# Refining a minibinder against an Lrp family regulator

The target is a DNA-binding transcriptional regulator of the Lrp family from a Chloroflexota bacterium. Its binding site spans a helix, neighboring strands and adjoining loops, and combines nonpolar side chains with charged groups and accessible backbone.

Target sequence: MEKILRALERDARLTPAEIAAETGRSEGEVRALIAEAEERRLILGYGAKVNWEAAGELRVYALIEMKVRPKENVGYKAIADRVSRFDPVRTCYFMSGEYDLAVIVEGGSMHEVSDFVGEKLATLPGVESTVTHVIMRRHKEAGVMLEAAPDVDRQAVVL

Starting minibinder, 78 residues: GEEEKLAEYRRLKAETRQLYEDWKNDRISDEEGDARYEDIVRRQDELGIGEGASELLNLLTKAAAVRAKKRAEEARRQ

The two are predicted to dock like this:
């Protein structure tokens, strides 16, 4: 199982035959193990890693620090689950430290992000406060470089 | 020099406050709000004051919450 998961995590376009050759299993075994992995949610989905900015779509990203005040019948998990259901939310982590949730939000513009955070996140029952940080540039995300590989010659300070 | 940078910094602070008030009080369109935000952030970056973008967006999210309450109250009075 693990070898099949590692192969697909590296390249999800690998065929069962290619994985069978790499892992020393039969193609039939590979197909069955992939189906099992999907059923058990060991594989959560498939998708291309897209550089939308390079494709001509401008996006605004923000990191939201959320403080949560649990109340009777409303715990941290319930609030985190509620936050996670909003489409603009790309990431939601339960954190140690001064704030409870770290939430990454994506929108097409400033007004989309500000309206979402101000109208939907900050007003949720159990949310005590939010602090919004603009993500000025994403260098690497989900294991993928968003910037072009730097020149193999290190950039010299020429000034 | 330093006097010019300080003057620009003060102008950006004033423009930030004005954008916040205009956004909070529903005085400007989404397009105008976006354009003014982008202009302020670009000028802050040119000055090297990188935390300004986060400060401004945080203010605008609070303004949007106030604006949403006002819009909801207006809709109920119909």

All structures and binding effects described here are computed predictions, not measurements.

At the start, binder helices 1 and 2 meet target Met110 and His111, while helix 3 lies along both the target helix and the strand bearing Thr132 and Val134. Each variant makes one substitution in the template, the best design so far, and is compared with it.

## 1. Leu60 to Asn

Changing Leu60 to Asn is expected to reduce affinity sharply. In helix 3, the leucine rests against target Met110; with asparagine, no reliable complex is predicted. A polar amide is probably a poor partner for the nonpolar methionine.

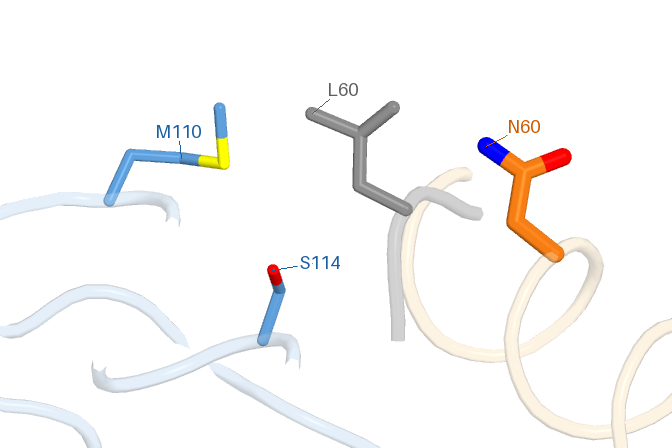
Leu60 to Asn, overlaid on the template pose, with the old side chain gray, the new one orange, and target Met110 and Ser114 blue. Throughout, dashed lines are the polar contacts of just the one model drawn; the discussion ignores those that don't recur across predictions.

## 2. Leu60 to Tyr

Leu60 to Tyr is also predicted to be very damaging. With the leucine gone from target Met110, the binder's placement becomes uncertain. Tyrosine offers ample nonpolar surface, so its bulk or shape may be the problem.

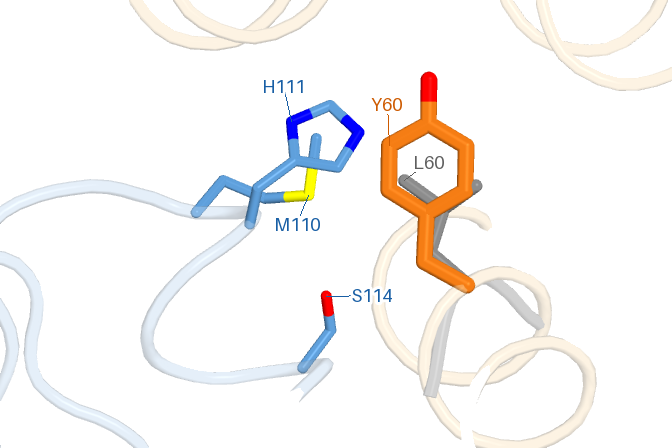
Leu60 to Tyr, with target Met110, His111 and Ser114.

## 3. Tyr9 to Ser

Predicted binding is essentially unchanged when Tyr9 becomes Ser. Neither residue at this helix 1 position makes lasting contact with the target, which probably explains the tolerance. The template keeps tyrosine.

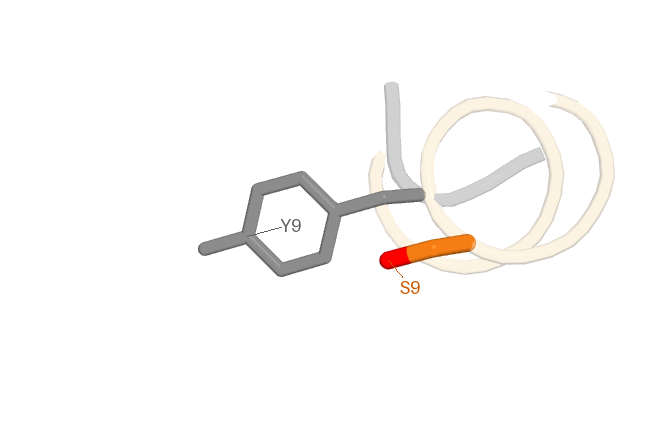
Tyr9 to Ser, with no target residue near enough to draw.

## 4. Tyr37 to Leu

The Tyr37 to Leu variant is predicted to bind far worse. Tyrosine reaches from helix 2 to target Met110, whereas the leucine variant has no dependable bound arrangement. Although hydrophobic, leucine may lack the reach and flat face needed here.

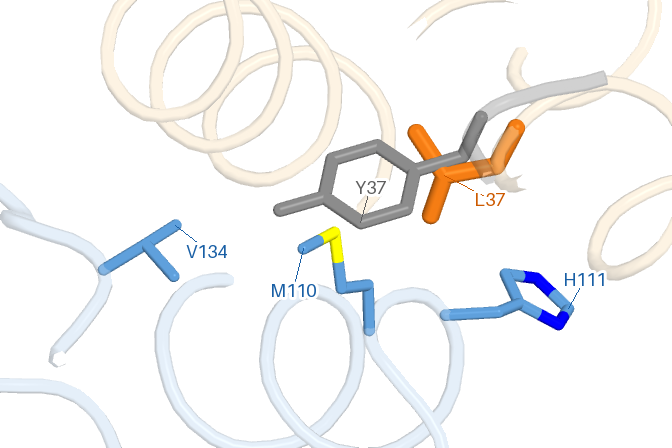
Tyr37 to Leu, beside target Met110, His111 and Val134.

## 5. Trp23 to Leu

Trp23 to Leu is predicted to be tolerated, but is not adopted. The helix 1 tryptophan lies against target His111, while leucine only grazes Met110. Elsewhere, binder Glu38, Val41 and Asp45 gain contacts with target Leu58, Met136 and Arg137, respectively. Binder Asp30 is no longer near the like charge of target Asp115, and binder Ser54 loses target His133. These shifts may balance out.

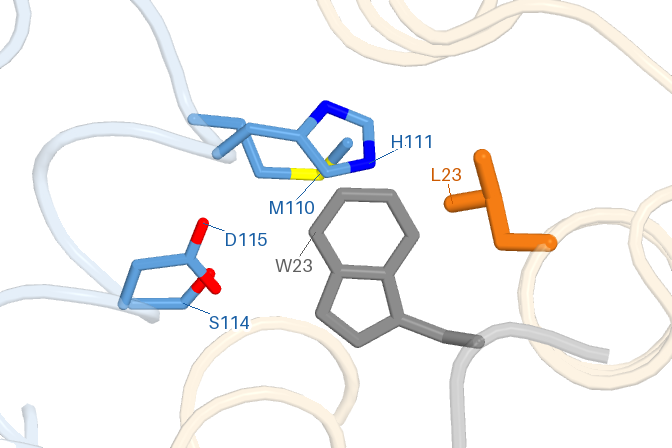
Trp23 to Leu, with target Met110, His111, Ser114 and Asp115.

## 6. Leu57 to Glu

Predicted binding is greatly reduced by Leu57 to Glu. This helix 3 leucine covers Thr132 and Val134 on the target strand, and the glutamate variant cannot be placed with confidence. Burying a carboxylate here likely strips away its water without supplying a compensating charge.

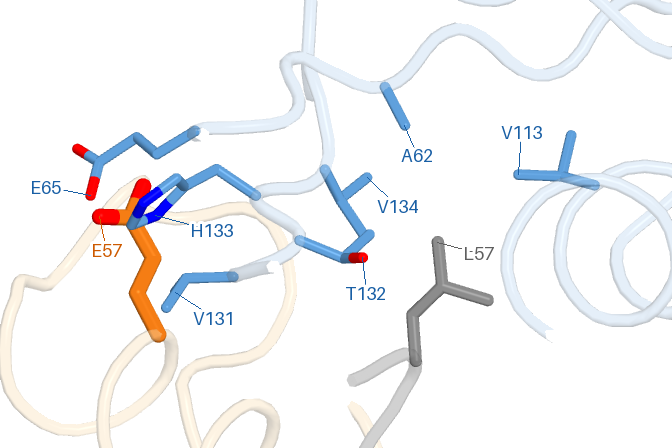
Leu57 to Glu, overlaid on the template pose near target Val113, Thr132 and Val134.

## 7. Thr61 to Asp

Thr61 to Asp is predicted to be very harmful. The threonine, one turn further along helix 3, touches target Val117; aspartate leaves no convincing complex. A negative charge probably suits neither the valine nor nearby target Asp115.

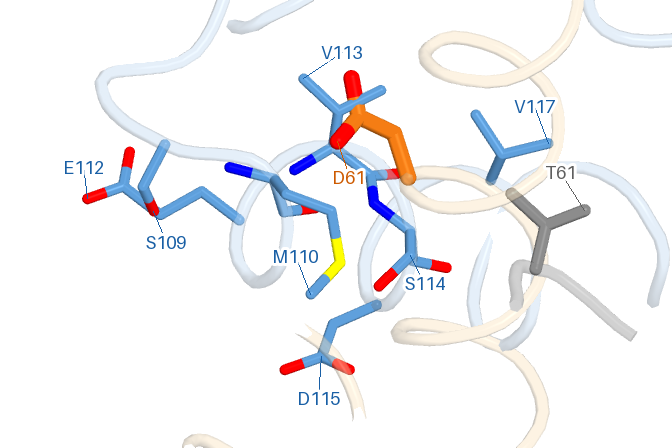
Thr61 to Asp, overlaid on the template pose near target Ser114, Asp115 and Val117.

## 8. Ala68 to Pro

Changing Ala68 to Pro is expected to reduce affinity severely. Alanine sits against target Glu119, but with proline the binding geometry is undefined. Proline lacks the backbone amide hydrogen needed within a helix, so it may distort helix 3.

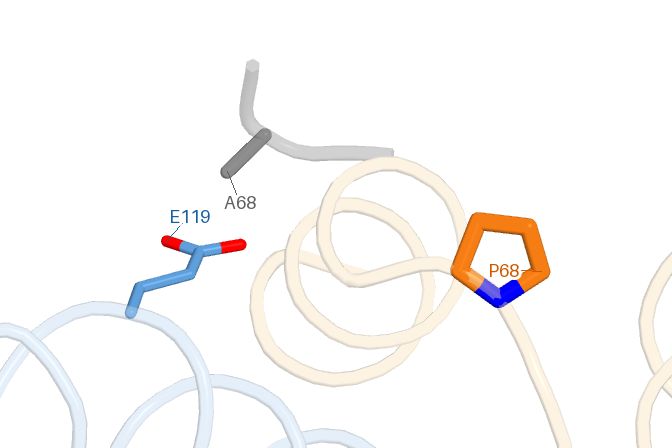
Ala68 to Pro, overlaid on the template pose beside target Glu119.

## 9. Tyr37 to Phe

Tyr37 to Phe is predicted to be harmless, though the template keeps tyrosine. Phenylalanine preserves the contact with target Met110 and adds Val134. Among other shifts, binder Asp34 gains a hydrogen bond to target Ser109, and binder Val41 meets target Met136. Set beside the leucine variant, this suggests that the ring matters and the hydroxyl is dispensable.

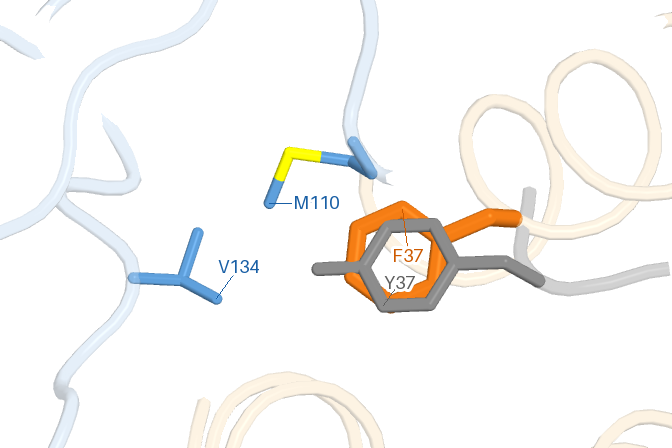
Tyr37 to Phe, with target Met110 and Val134.

## 10. Gly50 to Pro

Predicted binding is improved by Gly50 to Pro, which joins the template. Glycine makes no consistent target contact, and proline only brushes target Met136. So light a touch hardly explains the gain. Near the beginning of helix 3, proline may instead steady the backbone, since a helix's first turn does not need the missing amide hydrogen.

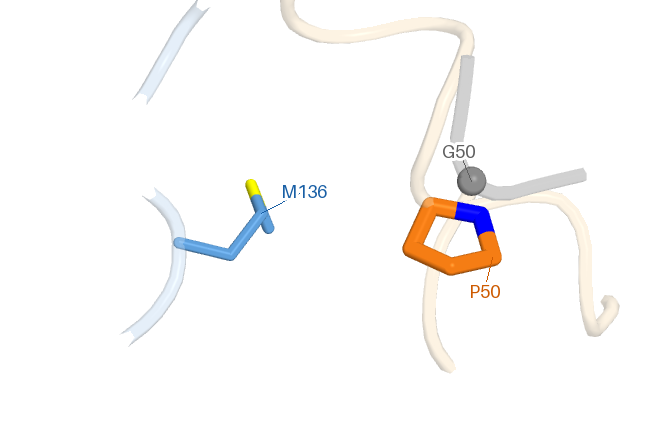
Gly50 to Pro, beside target Met136.

## 11. Leu60 to Phe

With Leu60 changed to Phe, the design is predicted to bind far worse than the new template. Leucine's fit against target Met110 gives way to an uncertain complex. Since asparagine and both aromatic residues fare poorly, this position appears to need moderate size as well as nonpolar character.

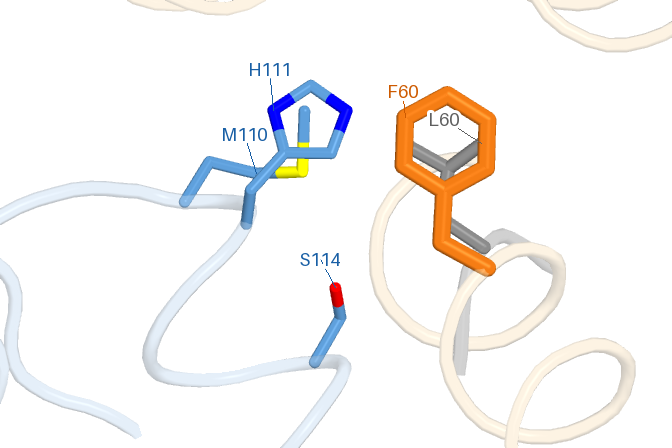
Leu60 to Phe, with target Met110, His111 and Ser114.

## 12. Asp30 to Asn

Asp30 to Asn is expected to reduce affinity. The helix 2 aspartate touches target His111 and lies near the like charge of target Asp115. Asparagine keeps the histidine contact and removes the apparent repulsion, while binder Asp45 gains a salt bridge to target Arg137. These contacts do not explain the loss.

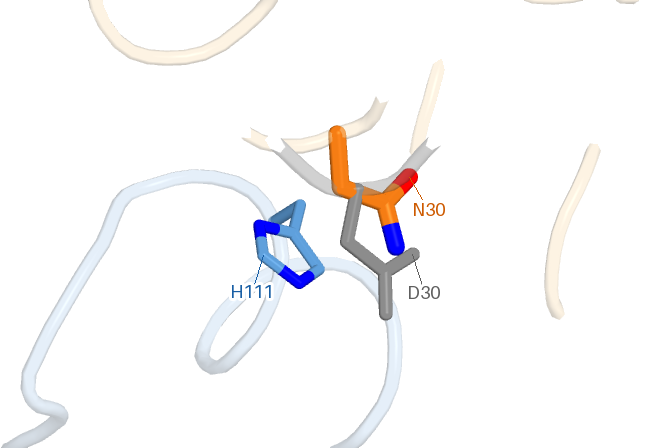
Asp30 to Asn, beside target His111.

## 13. Asp30 to Leu

Changing Asp30 to Leu is predicted to be severely damaging. Where aspartate meets target His111, leucine yields no trustworthy placement. Together with the asparagine result, this suggests a preference for a polar group, ideally a carboxylate, beside the histidine.

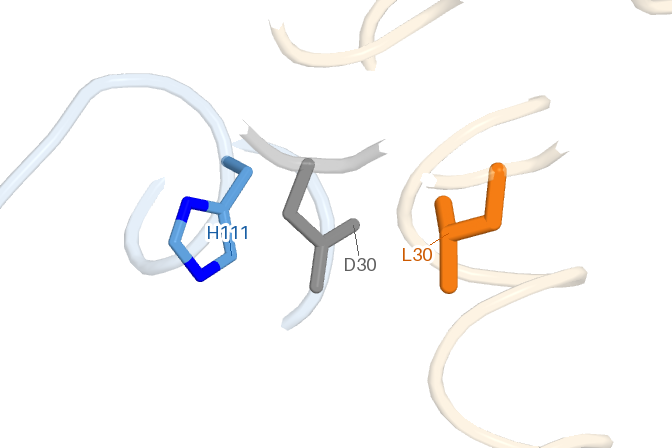
Asp30 to Leu, overlaid on the template pose near target His111.

## 14. Leu57 to Met

Leu57 to Met is expected to enhance affinity and is carried forward with Pro50. Methionine retains leucine's contacts with target Thr132 and Val134 and also reaches Met110, Val113 and Ser114. Its longer, flexible side chain seems to fill the space between strand and helix without the charge that glutamate brings.

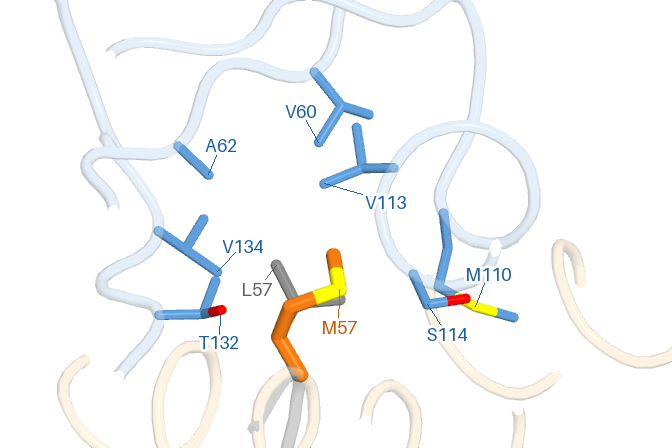
Leu57 to Met, among target Met110, Val113, Ser114, Thr132 and Val134.

## 15. Ala64 to His

Ala64 to His leaves predicted binding greatly reduced. This helix 3 alanine lightly touches target Ser114, Asp115 and Glu119, and histidine gives no well-defined complex. The helices probably approach too closely here to admit a ring.

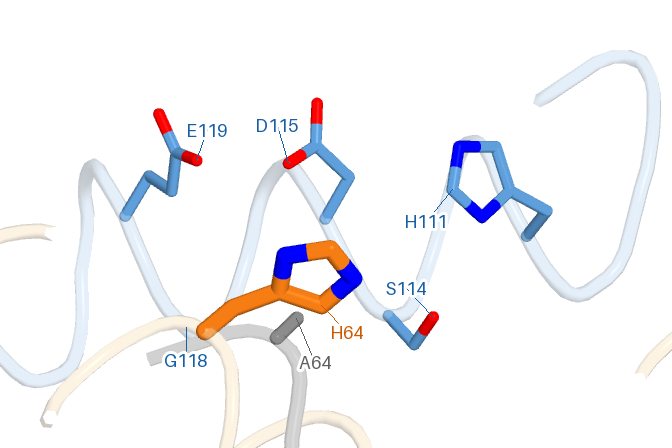
Ala64 to His, facing target Ser114, Asp115, Gly118 and Glu119.

## 16. Thr61 to Ile

Thr61 to Ile is predicted to be advantageous and enters the template. Isoleucine keeps the contact with target Val117 and adds Ser114 and Thr132, although binder Met57 loses its own contact with Thr132. In helix 2, binder Glu38 now meets target Leu58, while binder Val41 and Asp45 meet target Met136. Branched like threonine but larger and nonpolar, isoleucine likely complements a patch that disfavors aspartate.

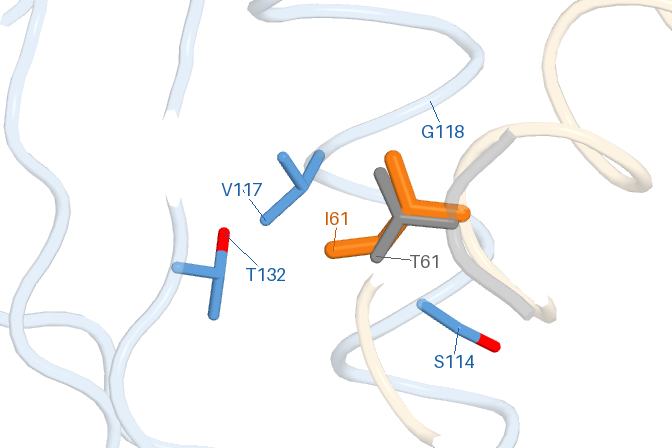
Thr61 to Ile, with target Ser114, Val117, Gly118 and Thr132.

## 17. Tyr9 to Ser

On the current template, Tyr9 to Ser again leaves predicted binding about the same and is not retained. Neither side chain steadily engages the target, so the intervening substitutions appear to give this position no new role.

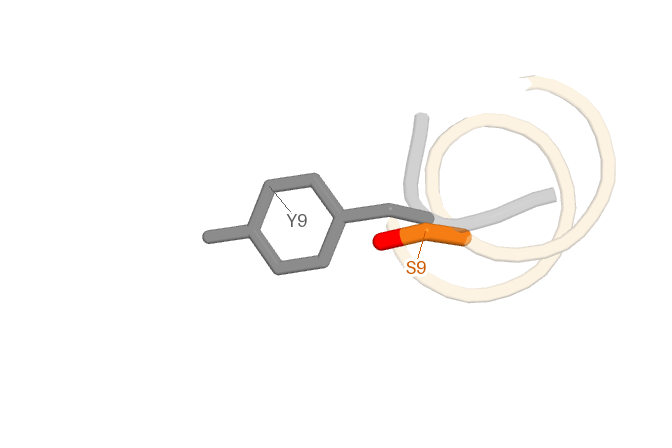
Tyr9 to Ser, with no target residue within drawing distance.

## 18. Gly33 to Ala

The Gly33 to Ala variant is predicted to bind better, and the substitution is kept. Both residues merely skim target Met110, so the contacts offer no clear explanation. Alanine favors helical structure more than glycine does and may stabilize helix 2.

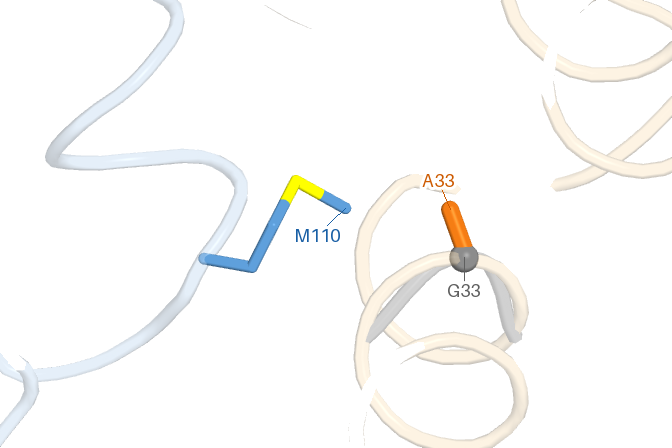
Gly33 to Ala, beside target Met110.

## The final design

The best design overall combines Gly33 to Ala, Gly50 to Pro, Leu57 to Met and Thr61 to Ile. It is predicted to bind far better than the starting design, with a confidently modelled interface.

Final sequence: GEEEKLAEYRRLKAETRQLYEDWKNDRISDEEADARYEDIVRRQDELGIPEGASELMNLLIKAAAVRAKKRAEEARRQ

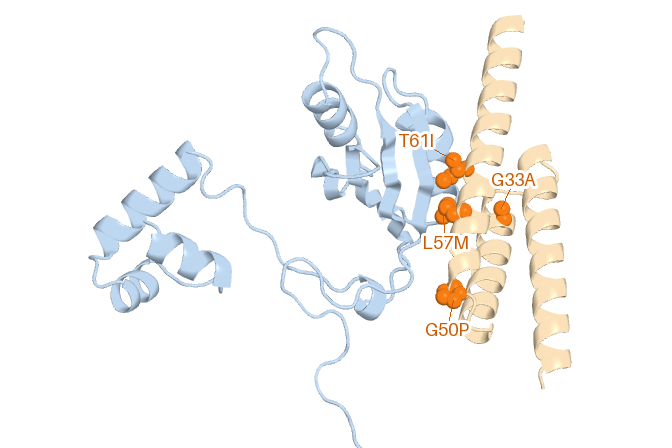
The final complex, with the target pale blue, the binder pale orange, and side chains that differ from the start as orange spheres.

## What this target wants from a binder

The predictions favor a closely fitted nonpolar core. Against target Met110, they prefer leucine at binder position 60 and an aromatic ring at 37. Flexible Met57 spans the target helix and strand, touching Thr132 again in the final complex, while branched Ile61 covers target Val117. Binder Ala33 and Pro50 are preferred over glycine, possibly because they steady their helices.

Polar contacts surround this core in the model. Binder Asp30 and Asp34 meet target His111, and binder Ser54 and Asn58 hydrogen bond to the strand's backbone. Binder Asp45, Arg67 and Arg71 form salt bridges with target Arg137, Asp115 and Glu119, respectively. Of these binder positions, only 30 is tested, and aspartate is favored there.

The predictions argue against negative charge at binder positions 57 and 61, asparagine or an aromatic ring at 60, leucine at 30 or 37, a bulky residue at 64, and proline within helix 3 at 68.